Researcher: A phenylalanine on one helix of our target, a PqqD family protein from Rhodospirillales, faces the heavy chain of a designed antibody Fv.

The target sequence is: MPLKQSYTRRQGITEREIDDVIFLVNPDTDALYHLNPVGAALWRLLKDRTNGKEAADLICKAFPDADPTTVKTDIVKLMAEFFDHQLITIAEE

The starting antibody is: VH: QVQLLESGAVLARPGTSVKISCKASGFIFTEYEFHWVKQRPGQGLEWIGGNELYSGSTMYDPKFQGRVTITADTSTSTVFMELSSLRSEDTAVYYCARAVARFNFYWGQGTLVTVSS VL: DIQMTQSPSSLSASVGDRVTITCKASQDIDNFLSWYQQKPEKAPKSLIYYTVILEDGVPSRFSGSGSGTDYTLTISSLQPEDFATYYCLQTYEDPLTFGGGTKVEIK

A model of the two together, with the target as the first chain:
């Protein structure tokens, strides 16, 4: 389950921040991955392993006007996209 | 390009065993989970069990417990399902499917197993 | 075990119709519900996961909704290529269980 499974950043992903927009670069593919604000927040949490539930809870606190169901859905989708683009990996425990 | 290639059709006799394979390519094999799904002719989908490669956990539907064994070989990126004590109701197409956190099932083409008396 | 009751078992509709398929779980599954399309003689194809998230490449006429025990797949404007059998799958707990399927026939 994305909500229970912990993930962390994959090694070697390069970050660039331009005008408060974060781009991730995978050095193996040279592809750029653009982050929206929720994605940027999630990426920051992934510096130290996190799971979907923990991330959704924290991001809901950071964006108190956002609908919690929408945040949870966005986190599930972002985790899946990060994983499919090899930006994150499964954290053991 | 994600691919799941299952082994060829099998004709088997009752009481014997069959072992079918599912070879994966186009992704990091050990970071995913794999599931086996049965579909009898003209019938719906039925989950058999799965293998979470990243945790080493294997799980089975109780209806198949004791007759099914799901294994993997990381050196060949292949998942296997062995079904023993075959019966006529085991005649079905058997799909392997790759998943992430039980979502995003990507399906193989299916293996027809025919059990004839 | 979680029982998934899918309805209807079959339906016929015209091109352009709105089609609604439902799955009811025997207990709360917390949105761990996926939808699959299967055409004759083909493997199933993933449409939607986590109740509402559309898989890449799936036409926007497909949408999912629901919560708790009640979940819905909607096709807003049925197309000829949508003739297929549709299955829901709960992934909240083992054993994973499929709905019985809905065969959609286009007339």

Modeller: That is F83, which lies against H:Y32 and H:V100. H: and L: mark the antibody's heavy and light chains, target residues have no prefix, and numbering is sequential along each chain. The site also includes the rest of that helix face, the target's N-terminal segment, and a patch around R10 and T89. All structures and binding outcomes here are computed, not measured.

Researcher: If L:Y49S were made in the first round, would you call the result a stronger or weaker binder?

Modeller: Much weaker, by prediction. This framework tyrosine rests against A80 on the helix, and with serine the antibody cannot be placed reliably. Alanine's methyl group offers a low, nonpolar surface, which serine is probably too short and polar to cover.

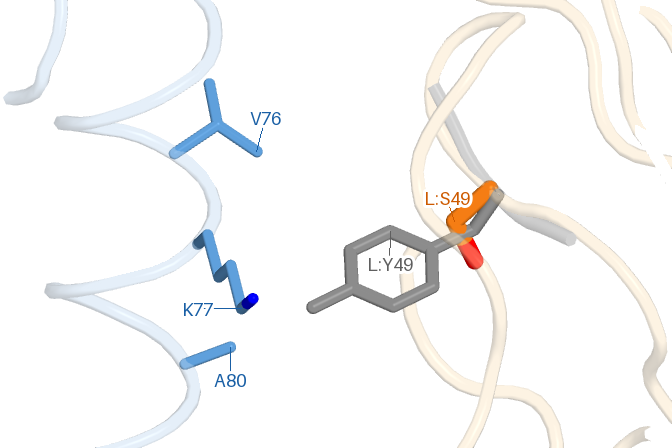
L:Y49S beside target V76, K77 and A80, with the old side chain gray, the new one orange and target residues blue. Only one of the repeated predictions is pictured each time, with dashes for its possible hydrogen bonds; the text goes by what most predictions agree on, which may be fewer bonds.

Researcher: If H:V100T/L:Y50L/L:T91S went into the binder, would the complex be more or less stable?

Modeller: Far less stable in the prediction, with no dependable binding arrangement. In the parent sequence, our best so far, H:V100 meets F83, L:Y50 covers K72, T73 and V76, and L:T91 makes no consistent contact. Either lost packing interaction could matter, but this round cannot separate the mutations.

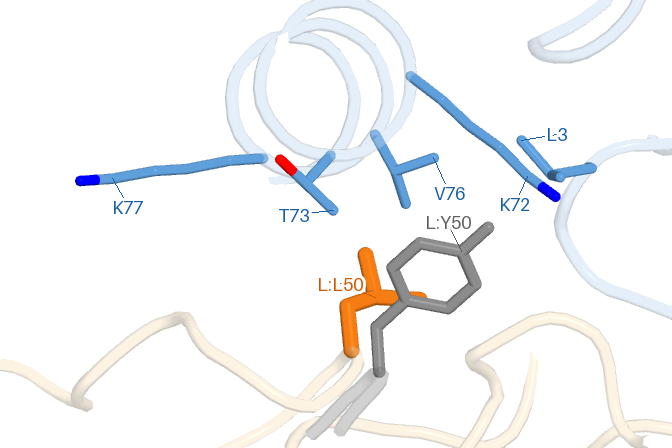
L:Y50L with target L3, K72, T73, V76 and K77.

Researcher: What's the likely effect of H:E31F?

Modeller: A large predicted loss in binding. The glutamate forms a salt bridge with R10 and a hydrogen bond to T89. A phenylalanine side chain can supply neither, which may be why no convincing complex emerges.

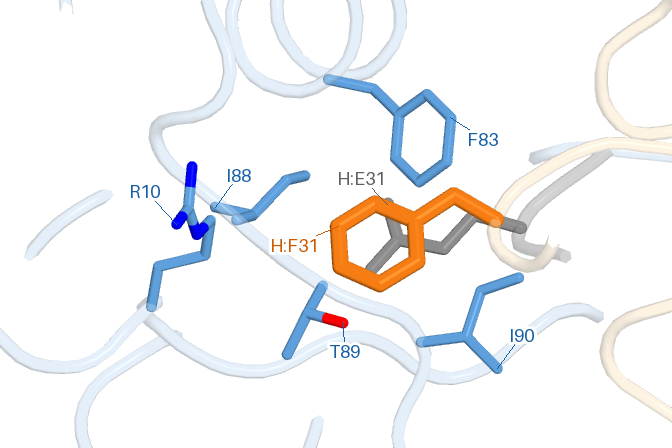
H:E31F with target R10, F83, I88, T89 and I90.

Researcher: Does H:E31D/H:E33D/H:F34Y reduce binding to the target?

Modeller: Yes, predicted binding falls sharply, and the antibody's placement becomes uncertain. Aspartate keeps the charge of H:E31 but has less reach toward R10 and T89. H:E33 and H:F34 have no regular contact with the target, though changing them might reshape the loop. Any of these mutations could contribute.

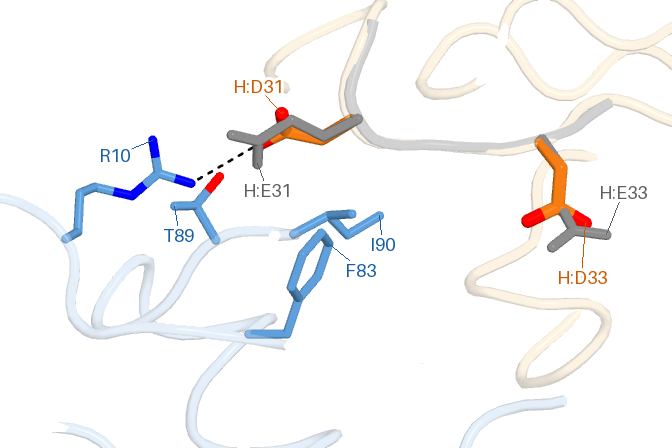
H:E31D and H:E33D with target R10, F83, T89 and I90.

Researcher: Would H:V100L make a stronger or weaker binder?

Modeller: Neither; the prediction is comparable to before. Leucine keeps this CDR-H3 position against F83 and also reaches Y7, while neighbouring H:A101 loses contact with P2. The gain and loss may cancel, and the parent sequence stays unchanged.

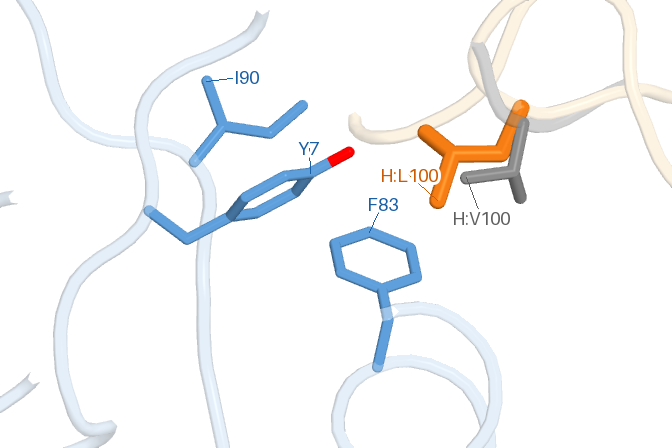
H:V100L with target Y7, F83 and I90.

Researcher: With L:Y50T, would the complex be more or less stable?

Modeller: Much less stable, as modelled. The CDR-L2 tyrosine spreads across K72, T73 and V76, whereas the threonine variant has no well-defined fit. A short, branched side chain presumably cannot span that stretch of helix.

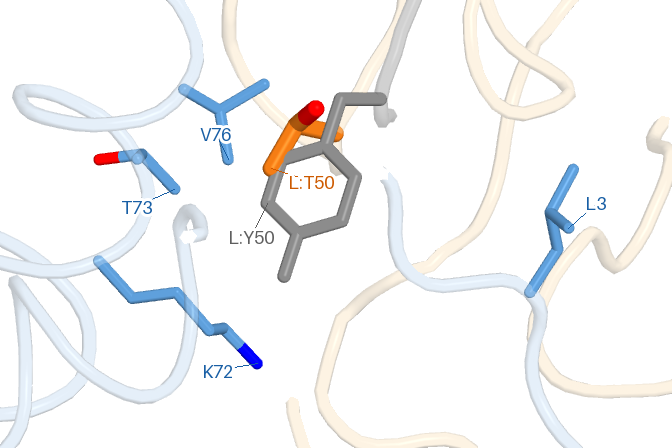
L:Y50T with target L3, K72, T73 and V76.

Researcher: What's the likely effect of L:Y49H?

Modeller: A large loss in computed binding, with no trustworthy structure for the complex. Histidine is aromatic, but smaller and more polar than tyrosine, so a ring alone seems insufficient to cover A80.

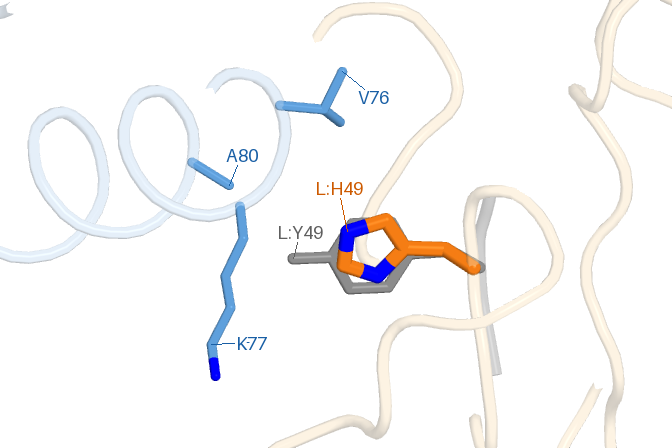
L:Y49H with target V76, K77 and A80.

Researcher: Does L:Y50L on its own reduce binding?

Modeller: Yes, it is predicted to reduce it greatly, leaving the binding geometry unresolved. Leucine is hydrophobic, but apparently no substitute for a broad, flat ring over K72, T73 and V76. This mutation alone could account for the second round's loss, so that round says little about H:V100T or L:T91S.

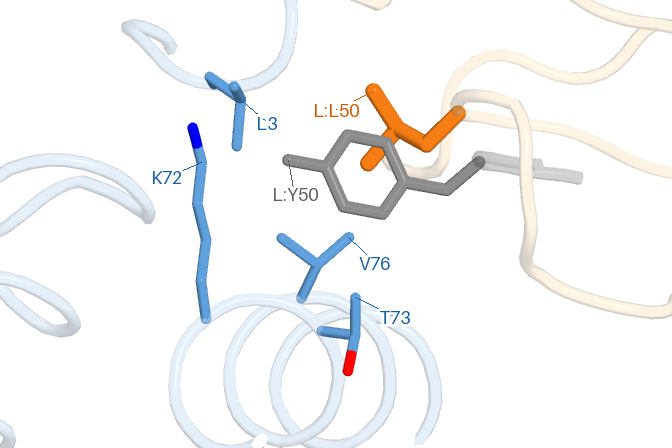
L:Y50L with target L3, K72, T73 and V76.

Researcher: If H:A101D were made, would you call the binder stronger or weaker?

Modeller: Stronger, by prediction. The CDR-H3 alanine lies against M1 and P2, while aspartate sits further along, against L3 and Q5. Elsewhere, H:E31 gains contact with I90, H:Y54 with Q5, and H:F103 with L3. A small polar side chain may suit this loop and help the heavy chain settle more closely. The mutation joins the parent sequence.

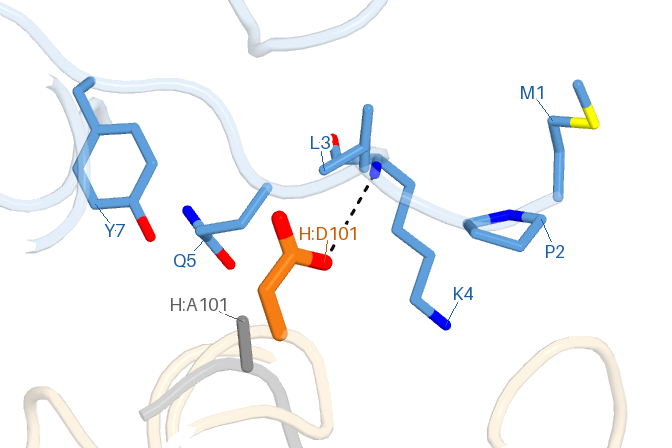
H:A101D with target M1, P2, L3, K4, Q5 and Y7.

Researcher: If H:V100F/H:F103L/L:T91S went in, would the complex be more or less stable?

Modeller: More stable, as computed, and all three mutations are carried forward. Where valine meets only F83, H:F100 also reaches Y7, M79 and A80. H:L103 just grazes V76, giving up the phenylalanine's packing against L3 and V76, and L:S91 brushes P2 as the threonine does. H:I28 gains Q86, while H:D101 loses Q5. Fuller coverage of the hydrophobic patch beside F83 is a plausible explanation, but no mutation is isolated here.

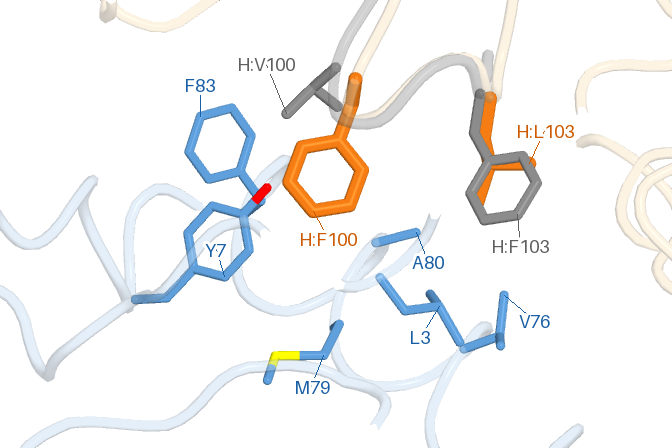
H:V100F and H:F103L with target L3, Y7, V76, M79, A80 and F83.

Researcher: What's the likely effect of H:E31D by itself?

Modeller: A loss in predicted binding, so glutamate stays. Aspartate preserves the salt bridge with R10 and the contact with F83, but drops the hydrogen bond to T89. Glutamate's extra methylene probably lets it reach R10 and T89 together.

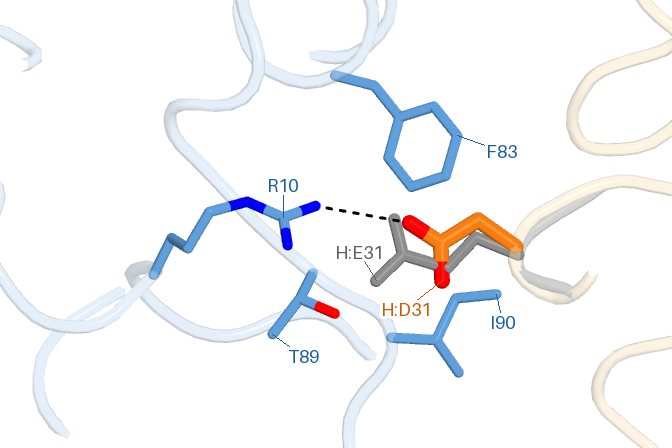
H:E31D with target R10, F83, T89 and I90.

Researcher: Does H:S55N reduce binding?

Modeller: No, modelled binding holds. Neither serine nor asparagine at this CDR-H2 position engages the target consistently, so exchanging these small polar residues seems to matter little. The parent sequence keeps serine.

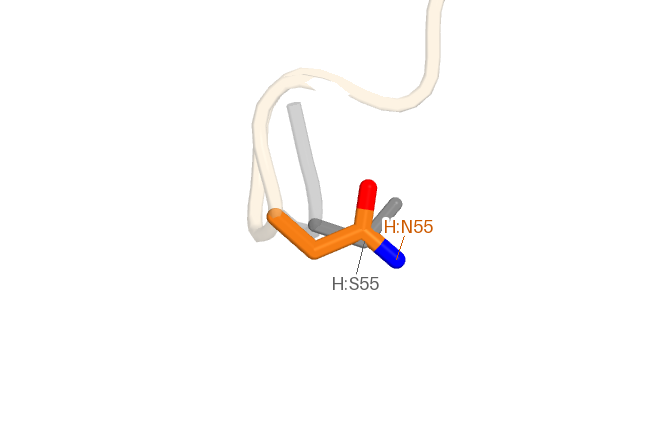
H:S55N, with no target residue near enough to draw.

Researcher: Would L:D30Y/L:Y49L/L:S91E give a stronger or weaker binder?

Modeller: Weaker, in the prediction, and the set is dropped. Tyrosine forfeits the salt bridge from L:D30 to K72 and finds no lasting partner. L:L49 leaves A80 and only skims V76, while L:E91 stays at the fringe of P2. L:F32 loses L3, although H:F100 gains it and H:D101 picks up P2 and L3. Uncovering A80 would fit the earlier losses at L:Y49, but the charge changes may also contribute.

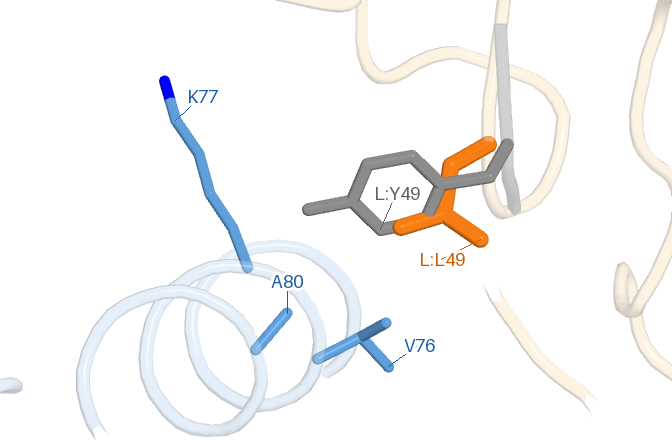
L:Y49L with target V76, K77 and A80.

Researcher: With H:L53I, would the complex be more or less stable?

Modeller: About equally stable, as computed. Both side chains are hydrophobic and equal in size, and neither makes sustained contact with the target from this spot in CDR-H2. The parent sequence is unchanged.

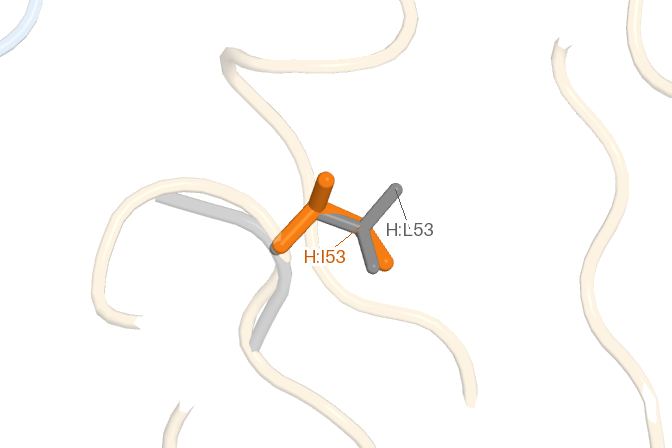
H:L53I, with no target residue close enough to show.

Researcher: What's the likely effect of L:Y49W?

Modeller: No real change in expected binding, so tyrosine stays. Tryptophan still covers A80 and adds V76, but L:I53 loses its own contact with V76. Taken with serine, histidine and, less directly, leucine, this suggests the position needs a large aromatic side chain.

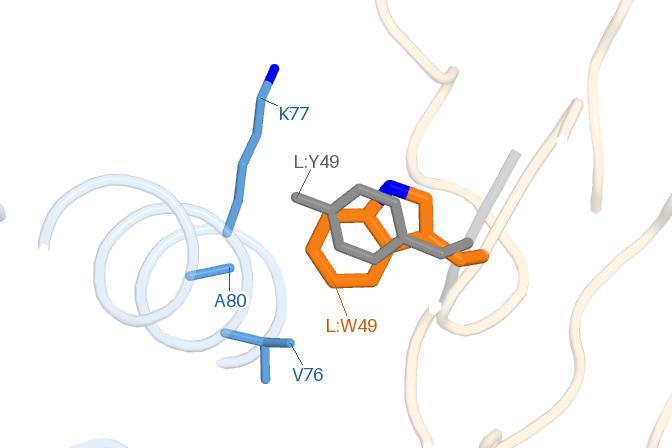
L:Y49W with target V76, K77 and A80.

Researcher: Does L:F32V reduce binding?

Modeller: No, it increases predicted binding and enters the parent sequence. The CDR-L1 phenylalanine presses against P2 and L3, whereas valine scarcely reaches P2. Meanwhile, H:F100 and H:D101 gain contact with L3, and H:L103 with P2. Removing the ring may give the target's N-terminal segment room to settle against CDR-H3. The improvement comes even though L:D30 loses its salt bridge with K72.

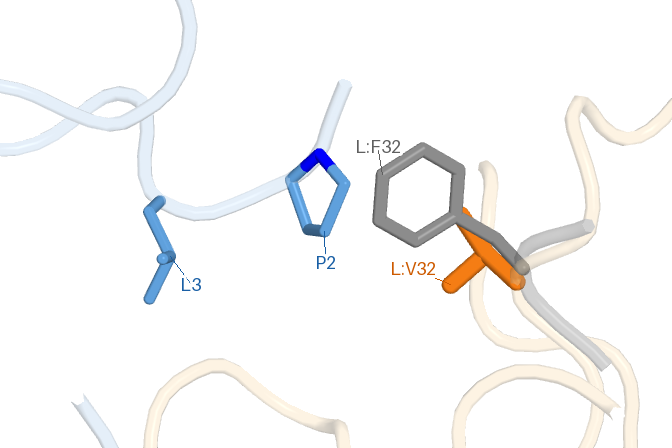
L:F32V with target P2 and L3.

Researcher: If L:Y50R were made, would the binder be stronger or weaker?

Modeller: Much weaker, by prediction, so tyrosine is retained. In the parent sequence it now lies against P2, T73 and V76. Arginine keeps P2 and V76 but loses T73, and neighbouring L:Y49 comes off A80. H:D101 gains a hydrogen bond to the K4 backbone and L:V32 closes on P2, without making up the difference. A flexible positive side chain probably fits poorly on a helix face that already carries K72 and K77.

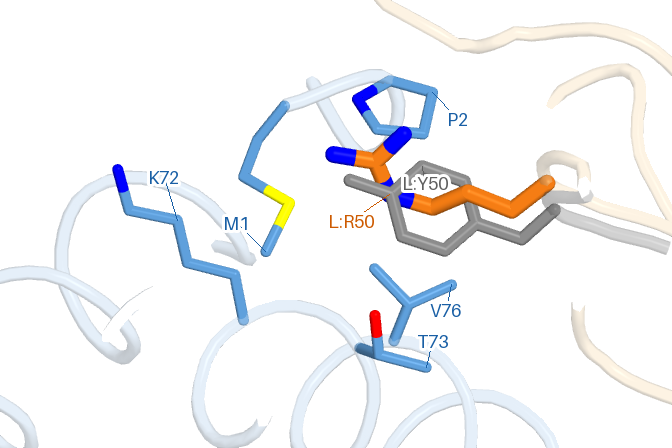
L:Y50R with target M1, P2, K72, T73 and V76.

Researcher: Which design comes out best overall?

Modeller: The one carrying H:V100F/H:A101D/H:F103L/L:F32V/L:T91S. It is predicted to bind far better than the starting antibody, and its interface is modelled with confidence.

Its sequence is: VH: QVQLLESGAVLARPGTSVKISCKASGFIFTEYEFHWVKQRPGQGLEWIGGNELYSGSTMYDPKFQGRVTITADTSTSTVFMELSSLRSEDTAVYYCARAFDRLNFYWGQGTLVTVSS VL: DIQMTQSPSSLSASVGDRVTITCKASQDIDNVLSWYQQKPEKAPKSLIYYTVILEDGVPSRFSGSGSGTDYTLTISSLQPEDFATYYCLQSYEDPLTFGGGTKVEIK

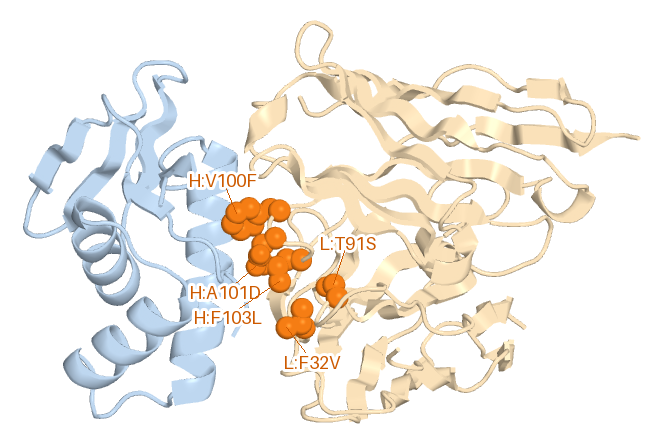
The whole final complex, with the target pale blue, the binder pale orange and side chains that differ from the start as orange spheres.

Researcher: What does this target want from a binder?

Modeller: Along the helix, the predictions favor large aromatic side chains: L:Y50 over P2, T73 and V76, and L:Y49 or a tryptophan over A80, with L:V52 and L:I53 adding nonpolar contact alongside. At R10 and T89, they favor H:E31, an acid long enough to reach both.

Around F83, the best design uses H:Y32 and H:F100, the latter also meeting L3, Y7, M79 and A80, though its benefit is seen only together with H:L103 and L:S91. At the N-terminal segment, the predictions favor H:D101, which ends up hydrogen bonded to the L3 backbone, and a compact L:V32, which appears to leave that segment room.

They argue against small or aliphatic replacements for L:Y49 and L:Y50, arginine in place of L:Y50, shortening H:E31 or making it hydrophobic, and restoring the bulky ring at L:V32.